The target was DgyrCDS12192, a protein from Eumetazoa, and the binder was a minibinder.

Target sequence: MADSITVYYTSVSSDMQLKHKQTYILNILESKKIDFTVVDIAVEPEAKEKMREILENPKAIPPQLCKGDVYLGDYEAFYDAVENSELNTFLRL

Starting binder sequence: GISEKEYEKLVDEIAKGGMAKLFIVGVLYDVAKQHSPVIAILIKIFRKNVKKMSEEFIREFFRSNREEFIAFYEANKDEIERRRAAQ

In silico complex, binder last:
Amino acid sequence: MADSITVYYTSVSSDMQLKHKQTYILNILESKKIDFTVVDIAVEPEAKEKMREILENPKAIPPQLCKGDVYLGDYEAFYDAVENSELNTFLRL
Amino acid sequence: GISEKEYEKLVDEIAKGGMAKLFIVGVLYDVAKQHSPVIAILIKIFRKNVKKMSEEFIREFFRSNREEFIAFYEANKDEIERRRAAQ
Repeated sequence: MADSITVYYTSVSSDMQLKHKQTYILNILESKKIDFTVVDIAVEPEAKEKMREILENPKAIPPQLCKGDVYLGDYEAFYDAVENSELNTFLRL
Repeated sequence: GISEKEYEKLVDEIAKGGMAKLFIVGVLYDVAKQHSPVIAILIKIFRKNVKKMSEEFIREFFRSNREEFIAFYEANKDEIERRRAAQ
């Protein structure tokens, strides 16, 4: 059974770097027609705790990519995968 | 053009709710699906959760994404206004 890709996201932030990282990820996933779900921790407080549990990192912040309960990586890892033409491997597609 | 005052009026209409909220958000979503994936995702998040959002949170949601929404509106102004005028 294939788990779906989840992008943990925040719709409320004053951090411009965070917002740019989130936008980059969503734009790439959409342009490549990759199925994903967005989970917004600003509107779902329990989702923030779940994200941090999956990552085993109590200080984790969006954006983060997961596939089911498996951590895939953050923006830096996603960006590197795109630049090296490794995105499908990174996303376990 | 679309001023910050005009944006704030739009946000006020959305935050107060009612049929105006459904109409304008629907128009924005229809255009965004064709032209701006990020805006479409933001509107989808909003529509899914709006009944749980306070008026203050709705204002914060749109304030946090003001530059993105204004840029989207300016880039698609003719189509958005055409659709608004049709209904």

Everything reported here, structures and outcomes alike, was computed by a structure prediction model rather than measured, and real binding may differ.

The first candidate carried the substitution p.Ile2Val in the binder's helix 1 and was predicted to bind much worse than the starting design. Ile2 had no lasting contact with the target, and with Val2 the model no longer settled on a reliable docked arrangement. The contacts do not explain so large an effect from the loss of one methylene group. The starting design remained the running best.

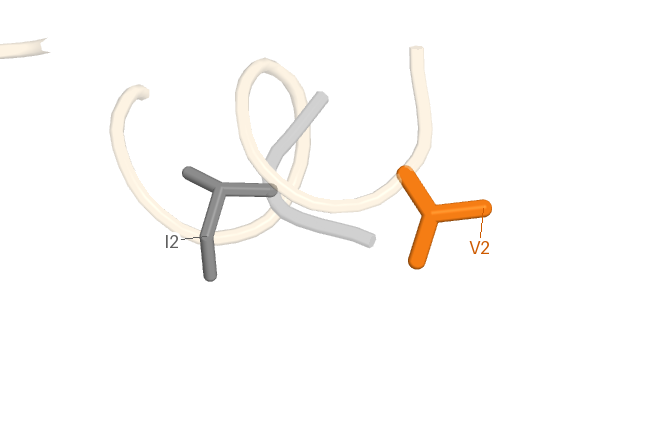
Close-up of p.Ile2Val, with the old side chain in gray and the new one in orange; no target residue, which would be blue, is close enough to be drawn. Each close-up shows one of several predicted models, with close polar atoms joined by dashes; a bond that most other predictions lack is treated as absent in the text.

Next, p.Glu60Lys and p.Ser64Ala were made together in the binder's helix 4, and the pair was predicted to bind worse. Glu60 had rested against target Val12, a contact that Lys60 did not keep. Ala64 touched Val12 and retained the hydrogen bond from its own backbone to target Lys19. One possible reason is the reversal of charge at position 60, on a helix that lies near the positive Lys19, but the pair was not separated. Neither substitution was carried forward.

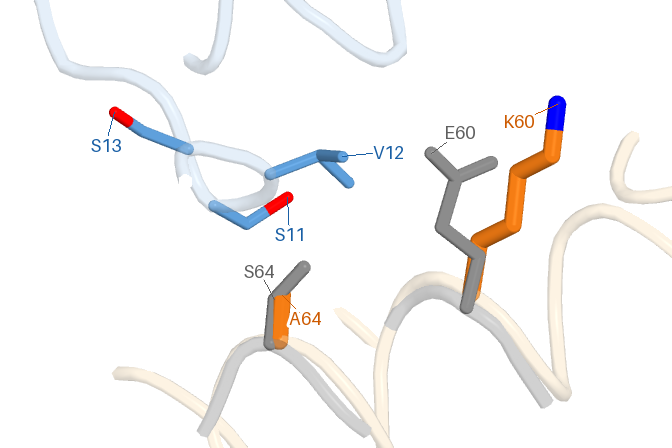
Close-up of p.Glu60Lys and p.Ser64Ala, with target residues Ser11, Val12 and Ser13.

With p.Ile45Gln, in the binder's helix 3, the candidate was predicted to bind much worse. Ile45 had sat against Tyr9 and Asp40, both on strands of the target. With Gln45 no dependable arrangement was predicted, so there were no new contacts to compare. The likely problem is a polar amide where a greasy side chain had met the ring of Tyr9. The running best did not change.

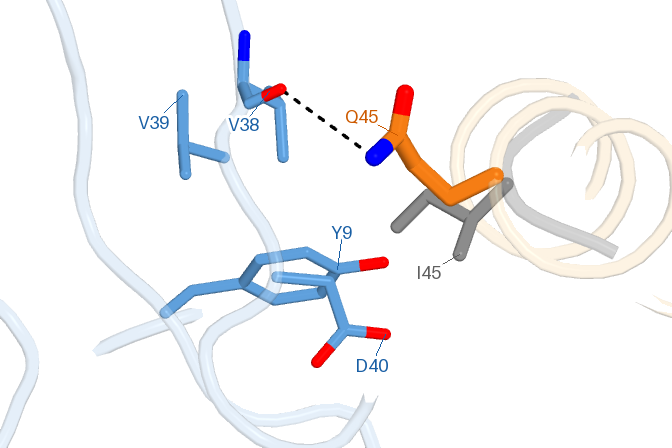
Close-up of p.Ile45Gln, with target residues Tyr9, Val38, Val39 and Asp40.

The candidate with p.Phe57Met, in the binder's helix 4, was predicted to bind much worse. Phe57 had covered a loop patch of the target made up of Val12, Ala42 and Val43. Once it became Met57, the predicted docking was no longer trustworthy. Methionine is also nonpolar, so polarity is not the reason; the loss of the broad aromatic ring may be part of it. Phe57 stayed in the running best.

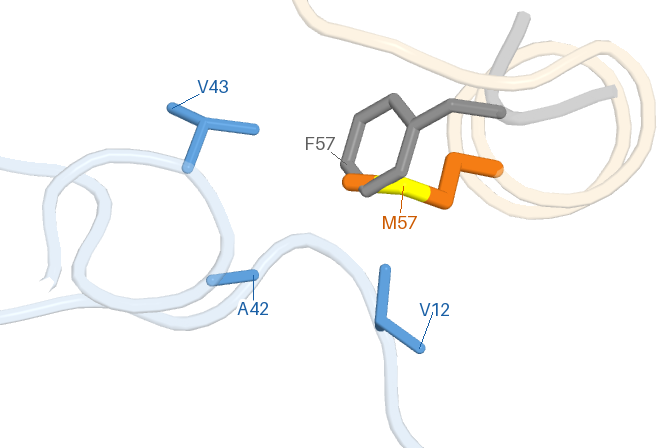
Close-up of p.Phe57Met, with target residues Val12, Ala42 and Val43.

A charge was then introduced in helix 3 by p.Leu42Glu, and this candidate was predicted to bind about as well as the running best. Leu42 had leaned on target Tyr9, whereas Glu42 made only marginal contact with Tyr9 and Thr23. Elsewhere, binder Lys44 gained a salt bridge with target Glu30 and Ile45 gained Val38, while Pro37 lost Glu30 and Ile41 exchanged Phe36 and Val38 for Glu30. These gains may have offset the losses. The design was not replaced.

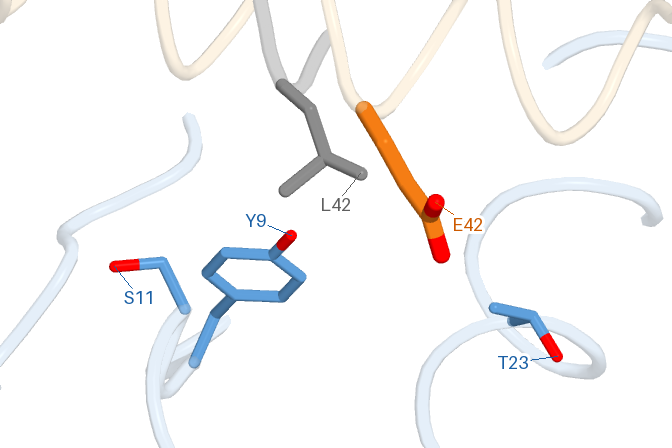
Close-up of p.Leu42Glu, with target residues Tyr9, Ser11 and Thr23.

The following candidate paired p.Phe57Met with p.Glu68Gln, both in the binder's helix 4, and was predicted to bind much worse. Phe57 had covered target Val12, Ala42 and Val43, and Glu68 had formed a salt bridge with target Lys19. The model gave no reliable placement for the new side chains. Glutamine has no charge to pair with Lys19, but p.Phe57Met alone had already produced an equally large drop, so the contribution of position 68 cannot be read from this pair. Both original residues were kept.

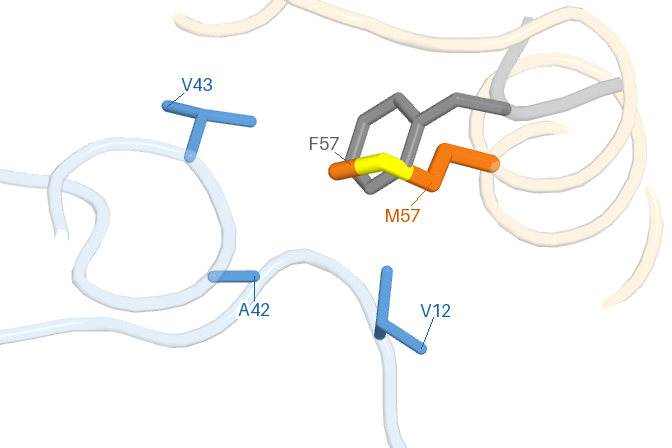
Close-up of p.Phe57Met in the candidate that also carried p.Glu68Gln, with target residues Val12, Ala42 and Val43.

Two substitutions in helix 3, p.Val38Leu and p.Ile43Leu, were made together, and the candidate was predicted to bind much worse. Binder Val38 had only grazed Thr23, Leu26 and Asn27 on a target helix, and Ile43 had no steady contact with the target. After the change the docked arrangement became uncertain. The contacts do not account for the result, nor do they show which leucine was responsible. The running best stood.

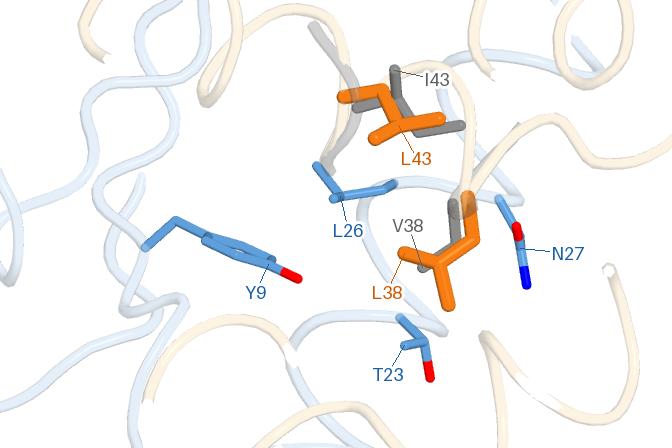
Close-up of p.Val38Leu and p.Ile43Leu, with target residues Tyr9, Thr23, Leu26 and Asn27.

Another pair joined p.Ile45Asn in helix 3 to p.Glu67Tyr in helix 4, and it was predicted to bind much worse. Ile45 had contacted target Tyr9 and Asp40, while Glu67 had only brushed target Met16. No dependable docking was predicted for the pair. Placing polar asparagine against Tyr9 is a plausible cause, although Tyr67 could have contributed. Neither substitution was retained.

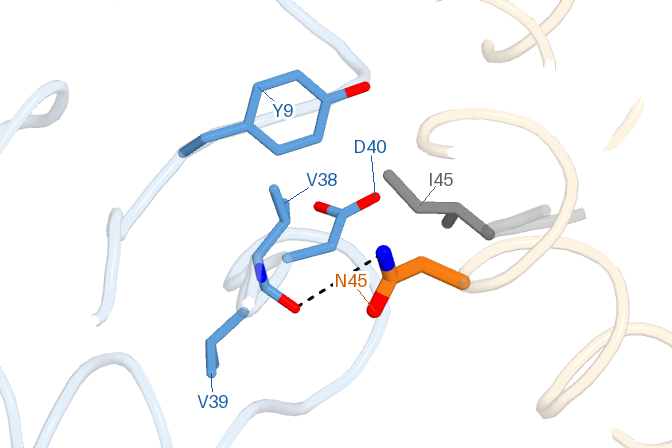
Close-up of p.Ile45Asn in the candidate that also carried p.Glu67Tyr, with target residues Tyr9, Val38, Val39 and Asp40.

The candidate with p.Asn65Gly, in the binder's helix 4, was predicted to bind much worse. The side chain of Asn65 had made a hydrogen bond to the backbone of target Ser11, and glycine has no side chain with which to replace it. The salt bridge between binder Glu68 and target Lys19 also disappeared, as did Ile41's contact with Leu26 and Ile45's with Tyr9. New contacts from binder Val38 to Leu26 and Asn27, and from Ile45 to target Val38, apparently did not compensate. Asn65 was kept.

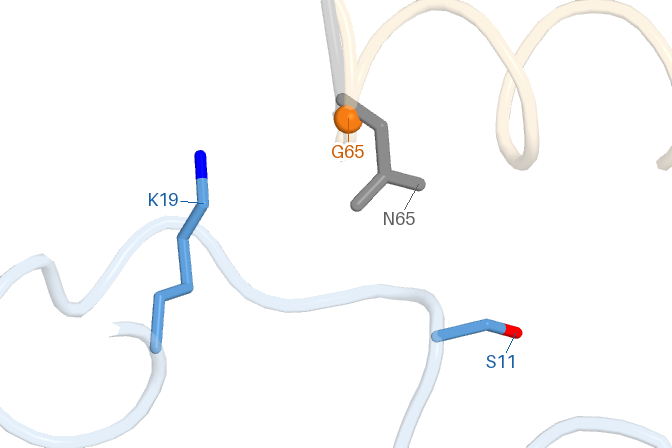
Close-up of p.Asn65Gly, with target residues Ser11 and Lys19.

In helix 3, p.Pro37Met and p.Ile45Met were combined, and the candidate was predicted to bind worse. Met37 kept Pro37's contact with target Glu30 and added Asn27. Met45 still touched Tyr9 but exchanged Asp40 for Val38. With nonpolar contact preserved at both positions, the contact list offers no clear reason for the decline, and the two effects cannot be separated. The starting design was still the running best.

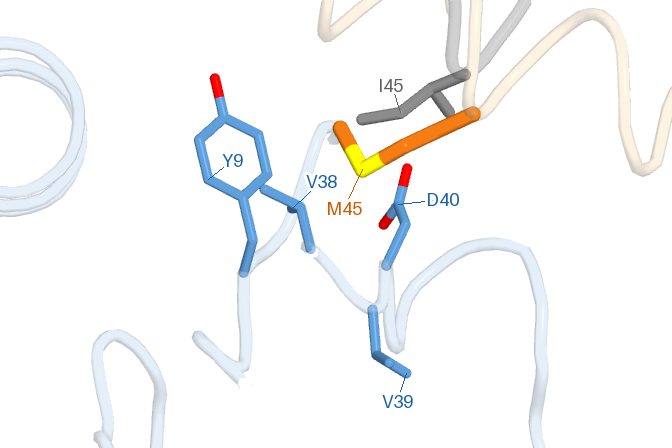
Close-up of p.Ile45Met in the candidate that also carried p.Pro37Met, with target residues Tyr9, Val38, Val39 and Asp40.

On its own, p.Ile45Asn was predicted to bind much worse. Ile45's contacts with target Tyr9 and Asp40 gave way to an arrangement the model could not place with confidence. Asparagine is polar, as glutamine is, and both probably fail to replace the nonpolar surface that isoleucine offers Tyr9. This also shows that the substitution was damaging without Tyr67. Ile45 remained.

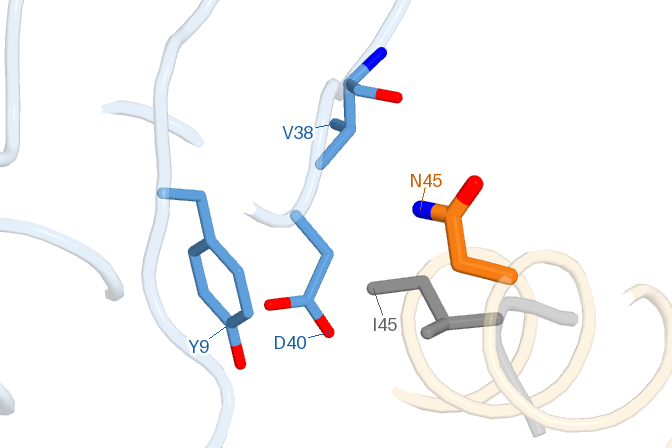
Close-up of p.Ile45Asn, with target residues Tyr9, Val38 and Asp40.

The candidate with p.Phe61Met, in the binder's helix 4, was predicted to bind better. Phe61 had rested on target Ser11, and Met61 did the same, while binder Leu42 gained a contact with Ser11. Methionine's slimmer, more flexible side chain may suit this small loop residue better than an aromatic ring. This candidate became the running best, and Met61 was carried forward.

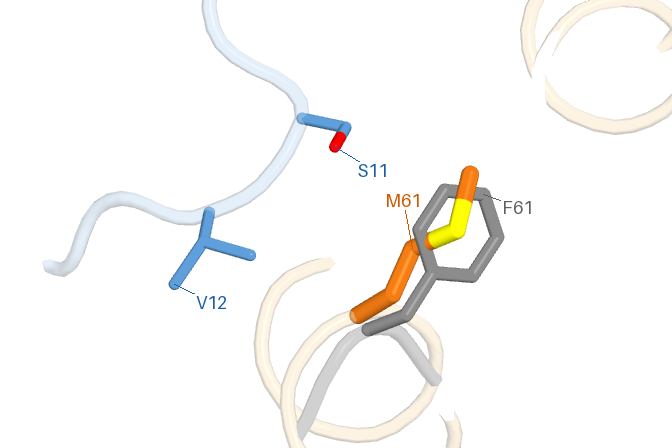
Close-up of p.Phe61Met, with target residues Ser11 and Val12.

On that background, p.Leu22Tyr in helix 2 and p.Leu42Pro in helix 3 were introduced together, and the candidate was predicted to bind much worse. Position 22 had no steady contact with the target before or after. Leu42 had touched Tyr9 and Ser11, but Pro42 only skimmed Tyr9. Binder Pro37 lost Glu30 and Ser64 lost its side-chain hydrogen bond to the backbone of Ser13, while Ile45 gained Val38. The lost contacts fit the decline, but do not assign it to either substitution. Neither was adopted.

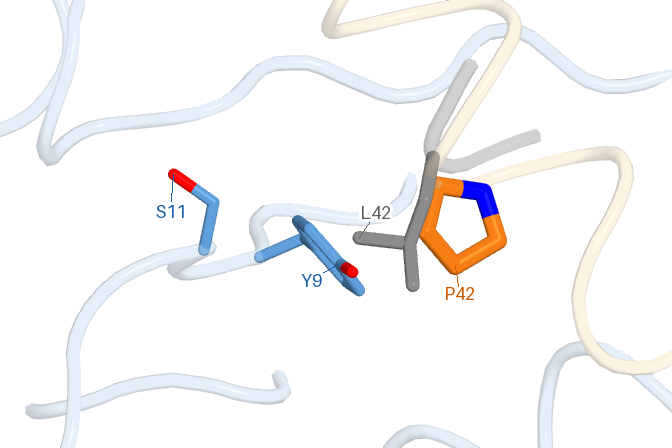
Close-up of p.Leu42Pro in the candidate that also carried p.Leu22Tyr, with target residues Tyr9 and Ser11.

The next candidate, p.Asp30Glu in the binder's helix 2, was predicted to bind worse. Neither side chain had steady contact with the target, and the negative charge was unchanged. The one recorded loss was binder Leu42's contact with Ser11, and it is unclear how position 30 would have caused it. Asp30 was kept.

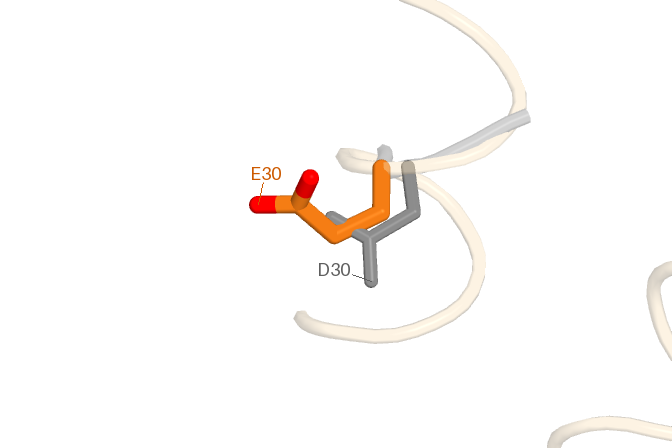
Close-up of p.Asp30Glu; no target residue is close enough to be drawn.

A candidate with p.Leu42Pro in helix 3 and p.Phe57Leu in helix 4 was predicted to bind better. Pro42 kept only slight contact with Tyr9, and Leu57 touched Val43 but no longer Val12 or Ala42. In return, binder Ile41 gained Asn27, Lys44 gained a salt bridge with Glu30, and Ile45 gained Val38. Pro37's contact with Glu30, Val38's with Thr23 and Ile41's with Phe36 were lost. The new salt bridge may have helped, but the two substitutions were not tested apart. Both joined Met61 in the running best.

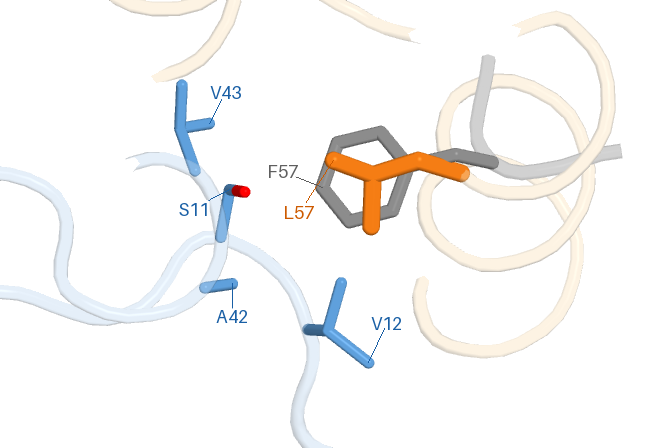
Close-up of p.Phe57Leu in the candidate that also carried p.Leu42Pro, with target residues Ser11, Val12, Ala42 and Val43.

From there, p.Lys52Arg in a binder loop and p.Asn65Asp in helix 4 were combined, and the candidate was predicted to bind worse. Arg52 preserved both the contact with target Val43 and the salt bridge with Glu44. Asp65 gained a salt bridge with Lys19, but gave up Asn65's hydrogen bonds to Lys19 and to the backbone of Ser11. Losing the Ser11 bond is the likelier reason, though Arg52 cannot be excluded. Lys52 and Asn65 stayed.

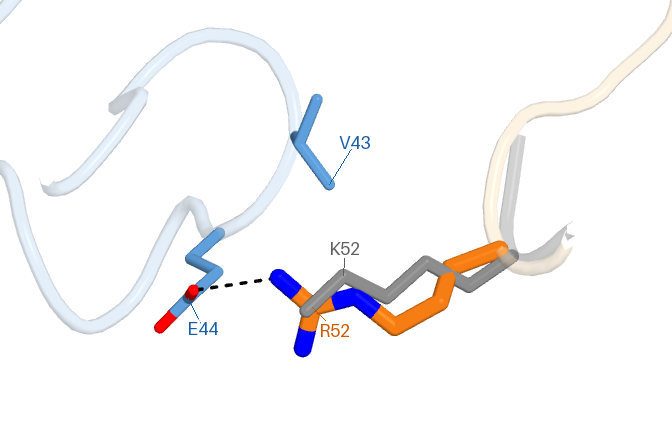
Close-up of p.Lys52Arg in the candidate that also carried p.Asn65Asp, with target residues Val43 and Glu44.

When p.Leu22Tyr in helix 2 was joined by p.Val38Ser in helix 3, the candidate was predicted to bind about equally well. Position 22 again had no steady contact with the target, and both Val38 and Ser38 only grazed target Thr23. With so little contact at either position, a small effect is unsurprising. The running best was left unchanged.

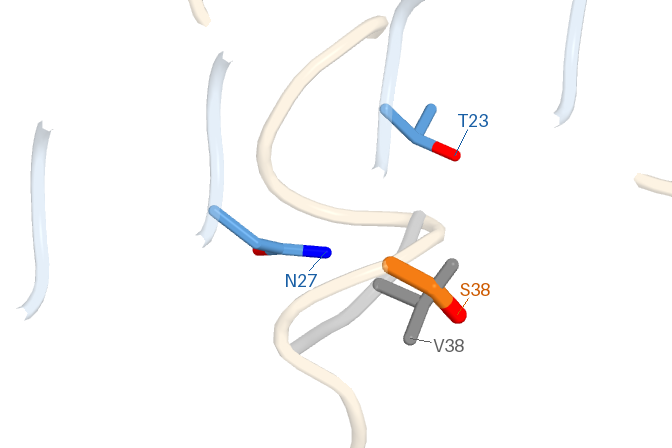
Close-up of p.Val38Ser in the candidate that also carried p.Leu22Tyr, with target residues Thr23 and Asn27.

The pair p.Ile45Trp in helix 3 and p.Ser64Met in helix 4 was predicted to bind much worse. Trp45 kept target Val38 but lost Tyr9. Met64 retained its backbone hydrogen bond to Lys19 and its contact with Ser13, and exchanged Val12 for Ser14, but it could not reproduce Ser64's side-chain hydrogen bond to the backbone of Ser13. Bulk at both positions may have been the problem, with the shares unresolved. Ile45 and Ser64 were retained.

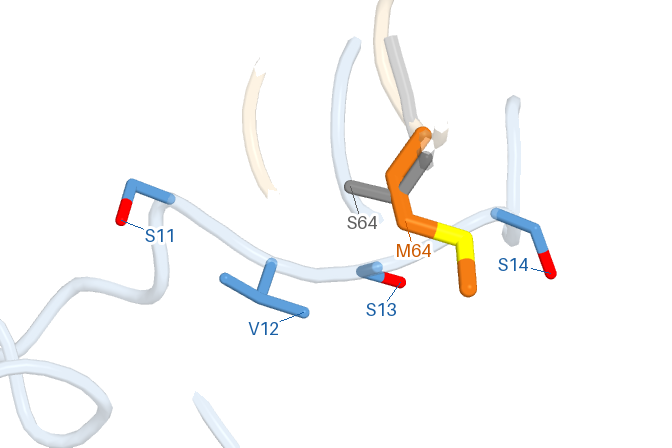
Close-up of p.Ser64Met in the candidate that also carried p.Ile45Trp, with target residues Ser11, Val12, Ser13 and Ser14.

The candidate with p.Lys9Arg, in the binder's helix 1, was predicted to bind about the same. Neither side chain had steady contact with the target, and both are positively charged, which fits the absence of a clear effect. Lys9 was kept.

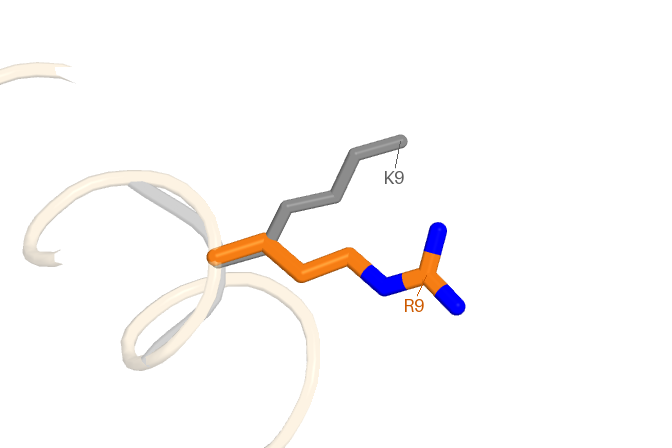
Close-up of p.Lys9Arg; no target residue is close enough to be drawn.

The overall best was therefore the design carrying p.Leu42Pro, p.Phe57Leu and p.Phe61Met, predicted to bind much better than the starting design.

Final binder sequence: GISEKEYEKLVDEIAKGGMAKLFIVGVLYDVAKQHSPVIAIPIKIFRKNVKKMSEELIREMFRSNREEFIAFYEANKDEIERRRAAQ

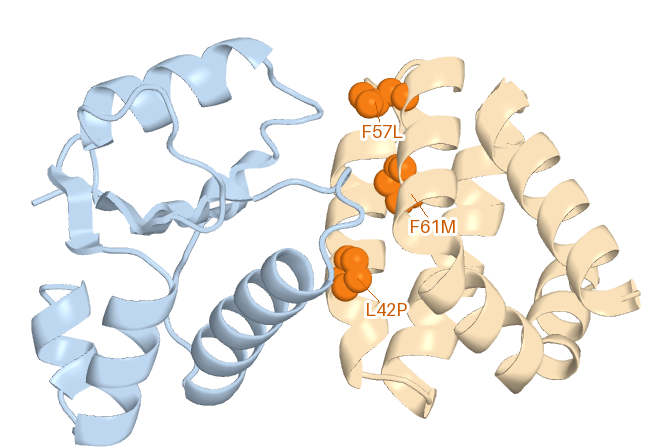
The whole final complex, with the target in pale blue, the binder in pale orange, and the side chains that differ from the start shown as orange spheres.

For this target, the predictions favor a binder whose helix 3 presents a nonpolar face and whose helix 4 combines modest nonpolar side chains with precise polar contacts. Ile45, set against target Tyr9 and Val38 in the final model, is the clearest position to preserve: asparagine and glutamine were each strongly unfavorable alone, and methionine and tryptophan did poorly in pairs. Ile41 extends the nonpolar contact to Leu26 and Asn27. Position 42 appears more tolerant, since glutamate was neutral and proline belonged to both a failed and a successful pair.

On helix 4, Met61 suits the surface around Ser11. Leu57 works beside Val43 in the final background, whereas Met57 was unfavorable in the original one. Asn65 should keep its side-chain hydrogen bond to the backbone of Ser11; glycine removed it at great predicted cost, and aspartate lost it within a weaker pair. Small, polar Ser64 is worth keeping for its bond to the backbone of Ser13, although its replacements were tested only in pairs.

Charge should complement the target: Glu68 faces Lys19, Lys44 faces Glu30 and Lys52 faces Glu44, although none of these three was tested alone. The predictions advise against polar side chains at 45 and loss of the amide at 65. They also urge caution away from the interface, where p.Ile2Val and p.Asp30Glu were unfavorable for reasons the contacts do not reveal.